Client: How does an antibody grip a site that mixes greasy side chains, which need covering, with backbone groups that need hydrogen-bond partners? That is the problem posed by my target, a Salmonella protein called Regulator.

The target sequence is: MGESIITNIISIIRERQSADNAPVKIRDIADAAGLSIYQVRSYLEQLRAVGVLEKVNAGKGAPGLWRLL

The starting antibody Fv is: VH: QVQLQQSGPRLVRPSQTLSLTCAISGDSITKTGVLWSWIRQSPSRGLEWLGRTYTGLPSSNYYAVSVKSRITVNPDTSRNQFTLQLNSVTPEDTALYYCARMPSPATPEFAIDYWGQGTLVTVSS VL: QSALTQPASVSGSPGQSITISCTGTSSDPGNFLLVSWYQQHPDKAPKVLLYDASKRASGVSSRFSGSKSGNTASLTISGLQAEDQADYHCSSVTLANGYVFGGGTKLTVL

Modelled complex:
């Protein structure tokens, strides 16, 4: 019930992605949401699975960057 | 002004492939932040979102679970159009098909803002 | 079966206000995200009314308003007019099923 954690995560990513014109680090999302990186990754993978979000590799297989499409 | 013009056959036999094309004017299929989608509408199922293509970097496609095994949505950047292919159709695929433009979730205006004119496709012997 | 539940029909008289509900299923643990509303007149493509549950699309009358609480979104049409007679569809992103629509609501203006 109420505004979901996932809605908050989307808002955080949207705001930061717009401000920095760049993909967002998972650590920054977690800190802003007050969640563990594990909790955030779980939500991000679910959002990716439904085509809302993508994982962006910065080369060398460096994970942890995420972007709303 | 963005316009989406659909074309393709209106009668398809069972087990064949349904193919439709959506030509875009007033916008580019490679426009960043836009998803190009197919939706269908039938009396029994209402509106069903089928899938979309995204031509950004990285590019991606996403398809609804109900049709995922049979659907392909392909951009054709040289012709500024995108296509729907739905394999192995049955009479249950009879519907009014729409192509559509969706600004991406990165914008507050995430919704289907432009629709094609619709193509009624009948699947029948 | 539609992933989002809407009443099949609602009716109202000119000048009245009506509300159309859209409810996500309890079996979708993801969330009822990014809700939009569409108006569809006979033989025409749908037209977006609201996005993000409550924000009006460009050119949409202030008579259309929306809200969302928990797993239910509402479209309210105030000052009902004859041209409001149409089908109304909600849509949402869910983590179980992706982008989905409600079954639609036929609004009759009497």
């Amino acid at each position: 019930m109420g505004e979901s954690i996932i809605t908050n995560i989307i808002s955080i990513i949207r705001e930061r992605q717009s401000a920095d014109n760049a993909p967002v680090k998972i650590r920054d999302i977690a800190d802003a949401a007050g969640l563990s990186i594990y909790q955030v990754r779980s939500y991000l993978e679910q959002l990716r699975a439904v085509g809302v979000l993508e994982k962006v590799n910065a080369g060398k297989g460096a994970p942890g960057l995420w972007r709303l499409l | 002004q963005v316009q989406l013009q659909q074309s393709g056959p209106r009668l398809v036999r069972p087990s064949q492939t349904l193919s439709l094309t959506c030509a875009i004017s007033g916008d580019s299929i490679t426009k960043t932040g836009v998803l190009w989608s197919w939706i269908r509408q039938s009396p029994s199922r209402g509106l069903e979102w089928l899938g979309r293509t995204y031509t950004g970097l990285p590019s991606s496609n996403y398809y609804a679970v109900s049709v995922k095994s049979r659907i392909t949505v392909n951009p054709d950047t040289s012709r500024n159009q995108f296509t729907l292919q739905l394999n192995s159709v049955t009479p249950e695929d009879t519907a009014l098909y729409y192509c559509a433009r969706m600004p991406s979730p990165a914008t507050p205006e995430f919704a289907i803002d432009y629709w094609g004119q619709g193509t009624l496709v009948t699947v029948s012997s | 079966q539609s992933a989002l539940t809407q009443p099949a029909s609602v009716s109202g008289s000119p000048g009245q206000s009506i509300t159309i509900s859209c409810t996500g299923t309890s079996s979708d643990p993801g969330n009822f995200l990014l809700v939009s509303w569409y108006q569809q007149h006979p033989d025409k493509a749908p037209k977006v009314l609201l996005y993000d549950a409550s924000k009006r699309a460009s050119g949409v009358s202030s008579r259309f308003s929306g809200s969302k609480s928990g797993n239910t979104a509402s479209l309210t049409i105030s000052g009902l007019q004859a041209e409001d007679q149409a089908d109304y569809h909600c849509s949402s992103v869910t983590l179980a099923n992706g982008y989905v629509f409600g079954g639609g609501t036929k609004l009759t203006v009497l």

Consultant: The starting design uses both kinds of chemistry. VL packs against target Ile6, Gln46, Leu47 and Val52, while VH gathers around target Leu69 and hydrogen-bonds to its backbone, the Gly51 backbone, Arg14 and Arg67. All structures and binding effects here are computed, not measured. Numbering runs sequentially along each chain.

Client: Can I order VH proline 105 to leucine without worrying about losing binding?

Consultant: No, binding is predicted to drop. In CDR-H3, Pro105 rests against target Val52 and Leu69, and its backbone hydrogen-bonds to target Arg14. The leucine variant cannot be placed reliably, so its contacts are unknown. Proline's ring may hold the loop in a useful shape. The starting design stays.

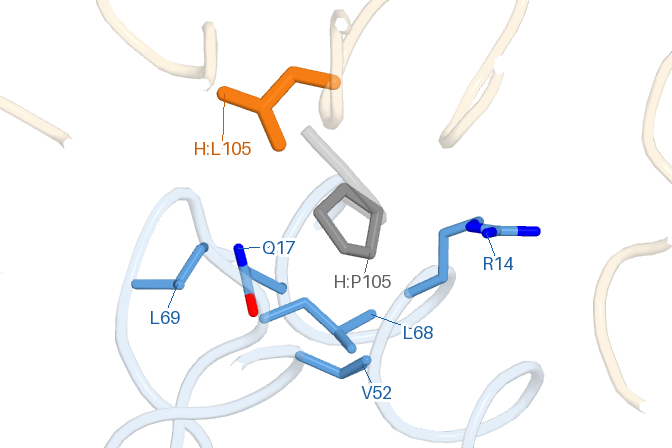
VH proline 105 to leucine, overlaid on the earlier pose, with the old side chain gray, the new one orange, and target Arg14, Gln17, Val52, Leu68 and Leu69 blue. Only one of the repeated predictions is pictured each time, with dashes for its possible hydrogen bonds; the text counts only contacts that most of the models share.

Client: Tighter or looser binding after VL leucine 33 to tryptophan?

Consultant: Neither, really, in the predictions. This CDR-L1 leucine touches target Ile6, whereas the larger tryptophan reaches Ile10 and Leu47, and the pose shifts. Among other changes, VH Arg52 trades the target's Gly51 backbone for those of Arg48 and Ala49, and VH Leu57 loses its hydrogen bond to target Arg67. Gains and losses seem to cancel, and leucine stays.

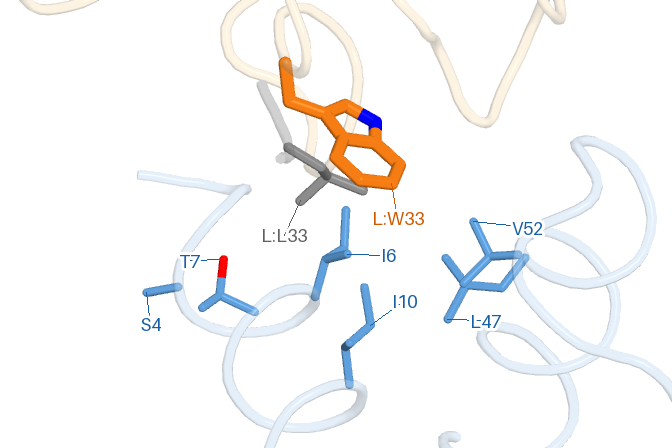
VL leucine 33 to tryptophan, near target Ile6, Ile10 and Leu47.

Client: Is VH threonine 107 to glutamate, together with VL leucine 95 to tyrosine, harmful or helpful to the complex?

Consultant: Very harmful, by prediction. The backbone of Thr107, in CDR-H3, hydrogen-bonds to target Arg14, and Leu95, in CDR-L3, lies against target Ile6, Gln46 and Leu47. The double variant has no dependable pose. The new charge, the added bulk or both could be responsible, and neither edit is kept.

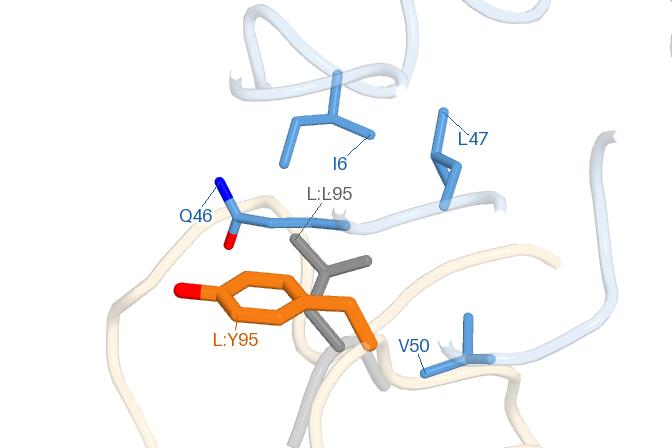
VL leucine 95 to tyrosine, overlaid on the earlier pose beside target Ile6, Gln46, Leu47 and Val50.

Client: If I drop VH glycine 33 to asparagine from the panel, would I miss a better binder?

Consultant: Yes, keep it; it is predicted to bind better. Neither residue at this CDR-H1 position touches the target steadily, and VH Ser104 stops packing against target Leu69, so the contacts don't explain the gain. This becomes the best design so far, and the next round builds on it.

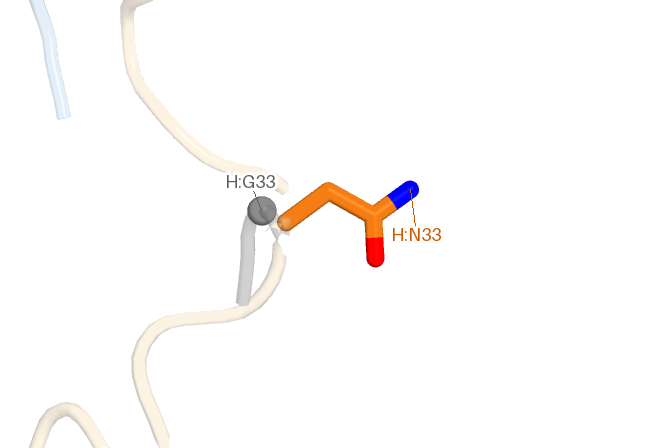
VH glycine 33 to asparagine, with no target residue close enough to draw.

Client: Could you tell me whether VL valine 93 to leucine makes this a weaker binder?

Consultant: Not weaker; predicted to be much stronger, in fact. Both side chains reach from CDR-L3 to target Val52. Leucine is one carbon larger and branches farther from the backbone, so it probably fits that hydrophobic spot more snugly. VL Leu93 joins VH Asn33 in the best design so far.

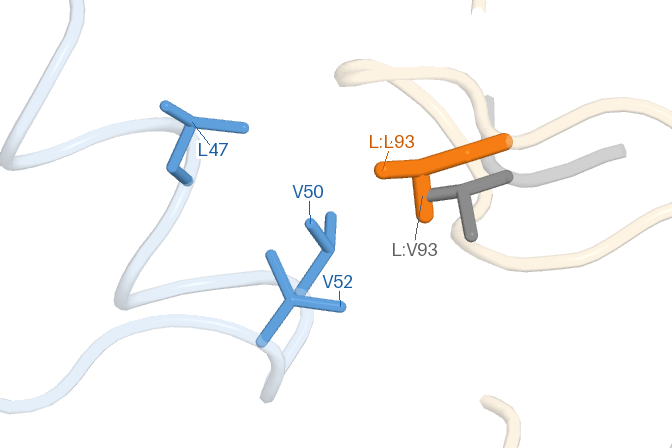
VL valine 93 to leucine, near target Leu47, Val50 and Val52.

Client: What consequence does VL leucine 34 to isoleucine have for binding?

Consultant: Predicted binding becomes weaker. In the best design so far, this CDR-L1 leucine meets target Ile10, and isoleucine does too, so the contacts offer no clear reason. Branching next to the backbone may suit the loop less well. Leucine stays.

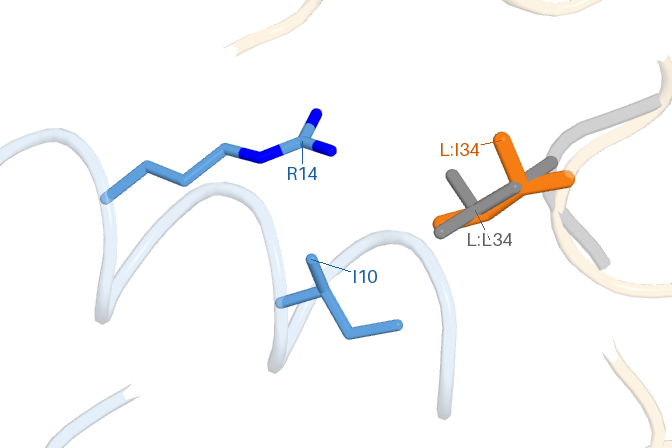
VL leucine 34 to isoleucine, near target Ile10 and Arg14.

Client: Can I order VL leucine 93 to isoleucine without risking binding?

Consultant: No, binding is expected to fall, so Leu93 stays. Isoleucine still touches target Val52 and has the same atoms as leucine, but like valine it branches at the first side-chain carbon. Since both trail leucine, shape seems to matter here beyond greasiness alone.

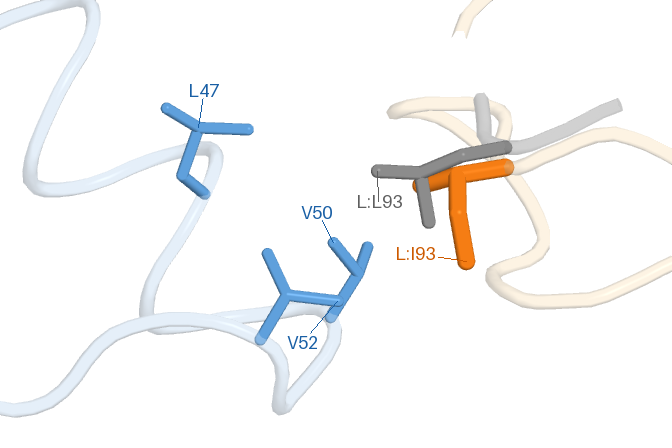
VL leucine 93 to isoleucine, near target Leu47, Val50 and Val52.

Client: Tighter or looser after VH tyrosine 54 to glutamine?

Consultant: Looser, as modelled. Either residue reaches target Leu69 from CDR-H2, but a flexible amide probably covers a leucine less well than an aromatic ring does. Leu69 also loses its packing with VH Pro105 and its backbone hydrogen bond with VH Ala106. VL Leu34 leaves target Ile10, while VH Pro108 picks up target Arg14. Tyrosine stays.

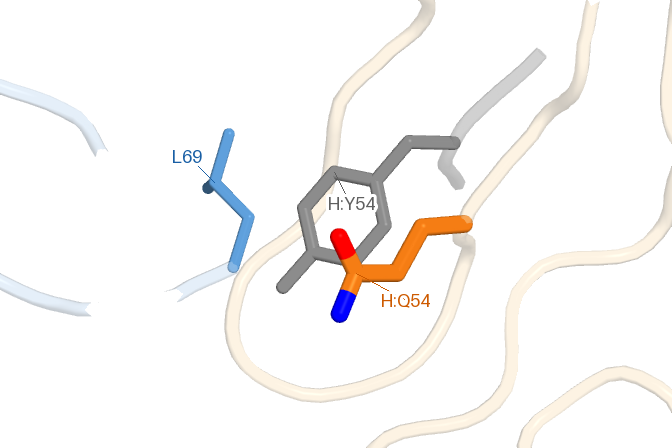
VH tyrosine 54 to glutamine, beside target Leu69.

Client: Is pairing VH leucine 35 to phenylalanine with VH proline 103 to leucine harmful or helpful?

Consultant: Helpful, the predictions say. Leu35 in CDR-H1 only grazes target Leu69, whereas phenylalanine lies against both Val52 and Leu69. Position 103, in CDR-H3, has no steady target contact either way. VH Asn33 now packs against target Leu69 and hydrogen-bonds to its backbone, and VH Pro58 meets target Glu54, although VH Pro105 and Ala106 lose their links to Leu69. A ring bridging hydrophobic residues is a plausible explanation, but this round cannot separate the edits. Both enter the best design so far.

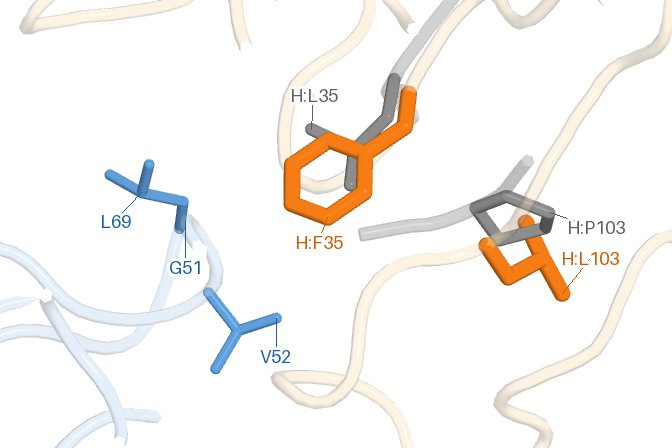
VH leucine 35 to phenylalanine and VH proline 103 to leucine, with target Gly51, Val52 and Leu69.

Client: If I drop the combination of VH alanine 106 to valine and VL leucine 33 to isoleucine, would I miss a better binder?

Consultant: No, predicted binding is about the same. Ala106 in CDR-H3 touches target Leu68; valine keeps that and adds packing and a backbone hydrogen bond with Leu69. VL Ile33 swaps target Ile6 for Glu3 and Thr7. Elsewhere, VL Lys68 forms a salt bridge with target Glu3 and VH Pro105 reaches target Leu68, but VH Asn33 lets go of Leu69. The exchanges may offset each other, and neither edit is carried forward.

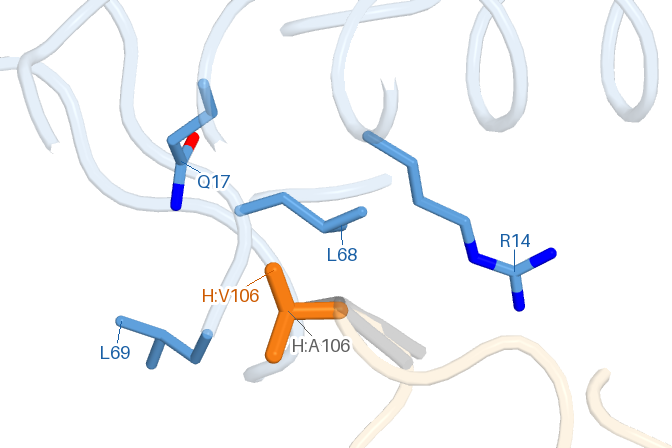
VH alanine 106 to valine, near target Arg14, Gln17, Leu68 and Leu69.

Client: I wonder whether VH alanine 106 to glutamine makes this a weaker binder.

Consultant: Not weaker, just equivalent in the predictions. Glutamine keeps target Leu68 and gains packing and a backbone hydrogen bond with Leu69, while VH Asn33 again loses its hold there. The position apparently has room for a longer neutral side chain, but one grip on Leu69 replaces another. Alanine stays.

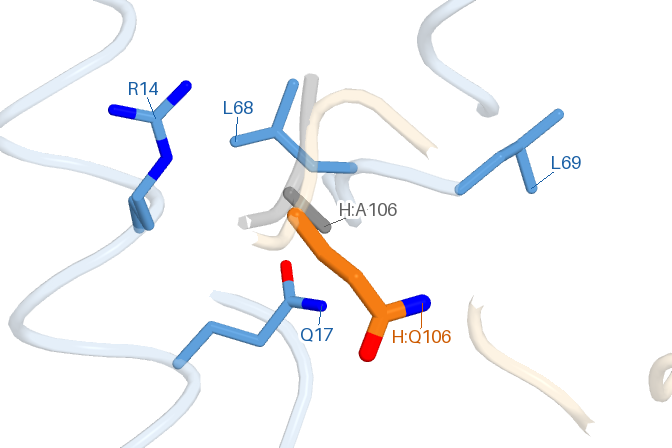
VH alanine 106 to glutamine, near target Arg14, Gln17, Leu68 and Leu69.

Client: What does VH arginine 52 to leucine do to binding?

Consultant: Computed binding becomes much weaker. Arg52 in CDR-H2 hydrogen-bonds to the backbone of target Gly51. Leucine's shorter side chain cannot donate such a bond and makes no steady target contact. Packing also disappears between VH Asn33 and target Leu69, and between VH Pro58 and target Glu54, suggesting that arginine helps seat the surrounding loops. It stays.

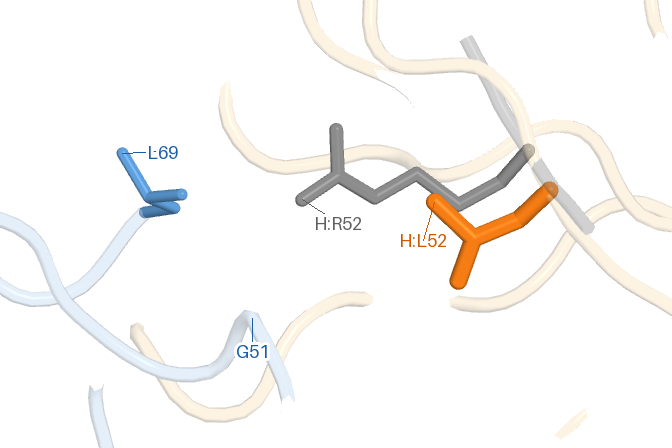
VH arginine 52 to leucine, near target Gly51 and Leu69.

Client: Can I order VH alanine 106 to glutamate without worrying about binding?

Consultant: No, binding is predicted to drop sharply. Alanine rests against target Leu68, but the glutamate variant has no trustworthy pose. Because similarly sized glutamine is tolerated, charge is the likelier cause. Even with target Arg14 nearby, a carboxylate may be costly to strip of water beside the target's terminal leucines. Alanine stays.

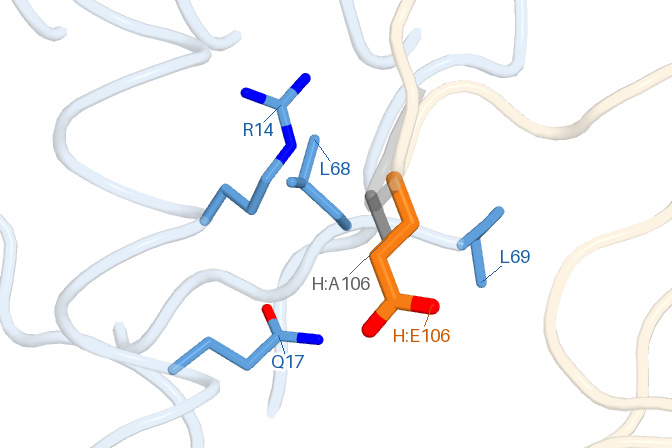
VH alanine 106 to glutamate, overlaid on the earlier pose beside target Arg14, Gln17, Leu68 and Leu69.

Client: Tighter or looser after VH phenylalanine 35 to glycine?

Consultant: Far looser, by prediction. Glycine has no side chain to replace the ring's contacts with target Val52 and Leu69, and VH Asn33 loses both its packing and its hydrogen bond with Leu69. This supports a need for hydrophobic bulk here, though glycine may also loosen the loop. Phenylalanine stays.

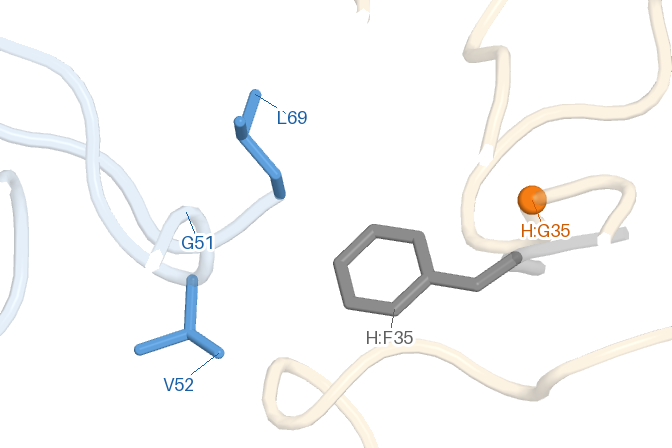
VH phenylalanine 35 to glycine, near target Gly51, Val52 and Leu69.

Client: Is VL leucine 93 to aspartate harmful or helpful?

Consultant: Severely harmful to predicted binding. Leucine covers target Val52, whereas the aspartate variant cannot be positioned with confidence. A short, charged side chain probably both underfills this hydrophobic spot and resists burial. Leucine stays.

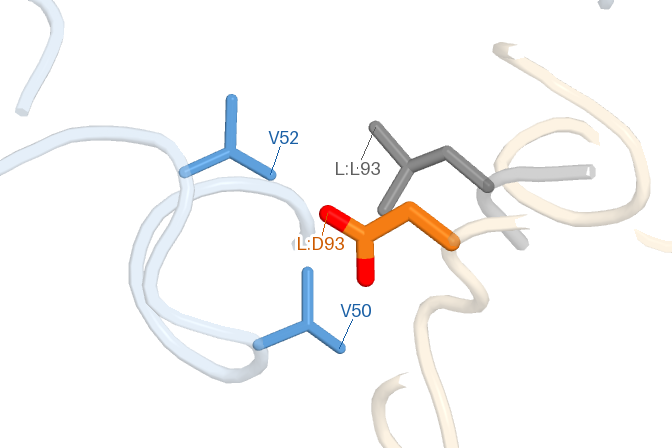
VL leucine 93 to aspartate, overlaid on the earlier pose beside target Val50 and Val52.

Client: Would leaving out VL leucine 95 to tyrosine, as a lone edit, mean missing a better binder?

Consultant: No, drop it; predicted binding declines. Tyrosine touches target Ile6, Gln46 and Leu47 just as leucine does, so the contacts don't explain the loss, though its rigid ring may fit less comfortably. It may have contributed to the earlier decline alongside VH Glu107, but the surrounding design differs, so we cannot apportion that loss.

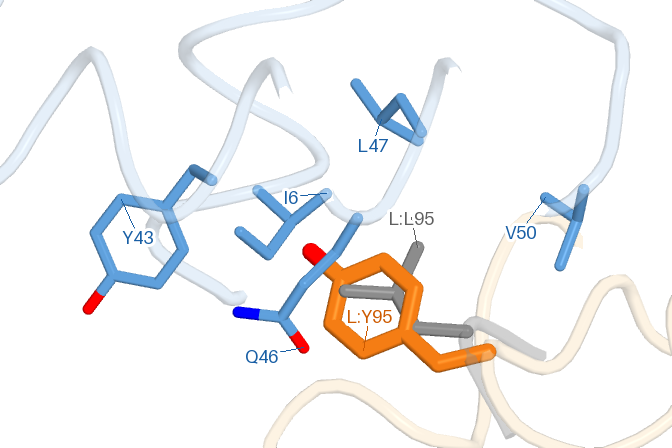
VL leucine 95 to tyrosine, near target Ile6, Tyr43, Gln46, Leu47 and Val50.

Client: Which design ranks highest overall?

Consultant: The one carrying VH glycine 33 to asparagine, VH leucine 35 to phenylalanine, VH proline 103 to leucine and VL valine 93 to leucine. It is predicted to bind far better than the start, with a confidently modelled interface.

Its sequence is: VH: QVQLQQSGPRLVRPSQTLSLTCAISGDSITKTNVFWSWIRQSPSRGLEWLGRTYTGLPSSNYYAVSVKSRITVNPDTSRNQFTLQLNSVTPEDTALYYCARMLSPATPEFAIDYWGQGTLVTVSS VL: QSALTQPASVSGSPGQSITISCTGTSSDPGNFLLVSWYQQHPDKAPKVLLYDASKRASGVSSRFSGSKSGNTASLTISGLQAEDQADYHCSSLTLANGYVFGGGTKLTVL

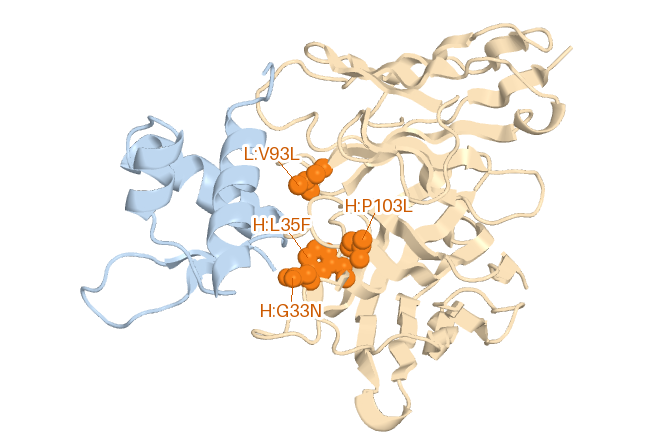
The whole final complex, with the target pale blue, the binder pale orange and side chains that differ from the start as orange spheres.

Client: So what does this target want from a binder?

Consultant: The predictions favor well-fitted hydrophobic cover for target Val52 and Leu69: leucine at VL 93, phenylalanine at VH 35 and tyrosine at VH 54. They also favor leucine at VL 95, against target Ile6, Gln46 and Leu47, and at VL 34.

For hydrogen bonds, they favor VH Arg52 reaching the target's Gly51 backbone, and a CDR-H3 that keeps Pro105 and presents its backbone to target Arg14. Asparagine is preferred to glycine at VH 33, while the separate value of VH Leu103 is unknown. VL 33 and VH 106 tolerate the neutral replacements tried, without gain.

They argue against negative charge at VL 93 or VH 106, leucine at VH 52 or 105, and stripping the ring from VH 35 or 54. Even mild swaps need care: isoleucine at VL 34 or 93 keeps the same target partner yet weakens predicted binding.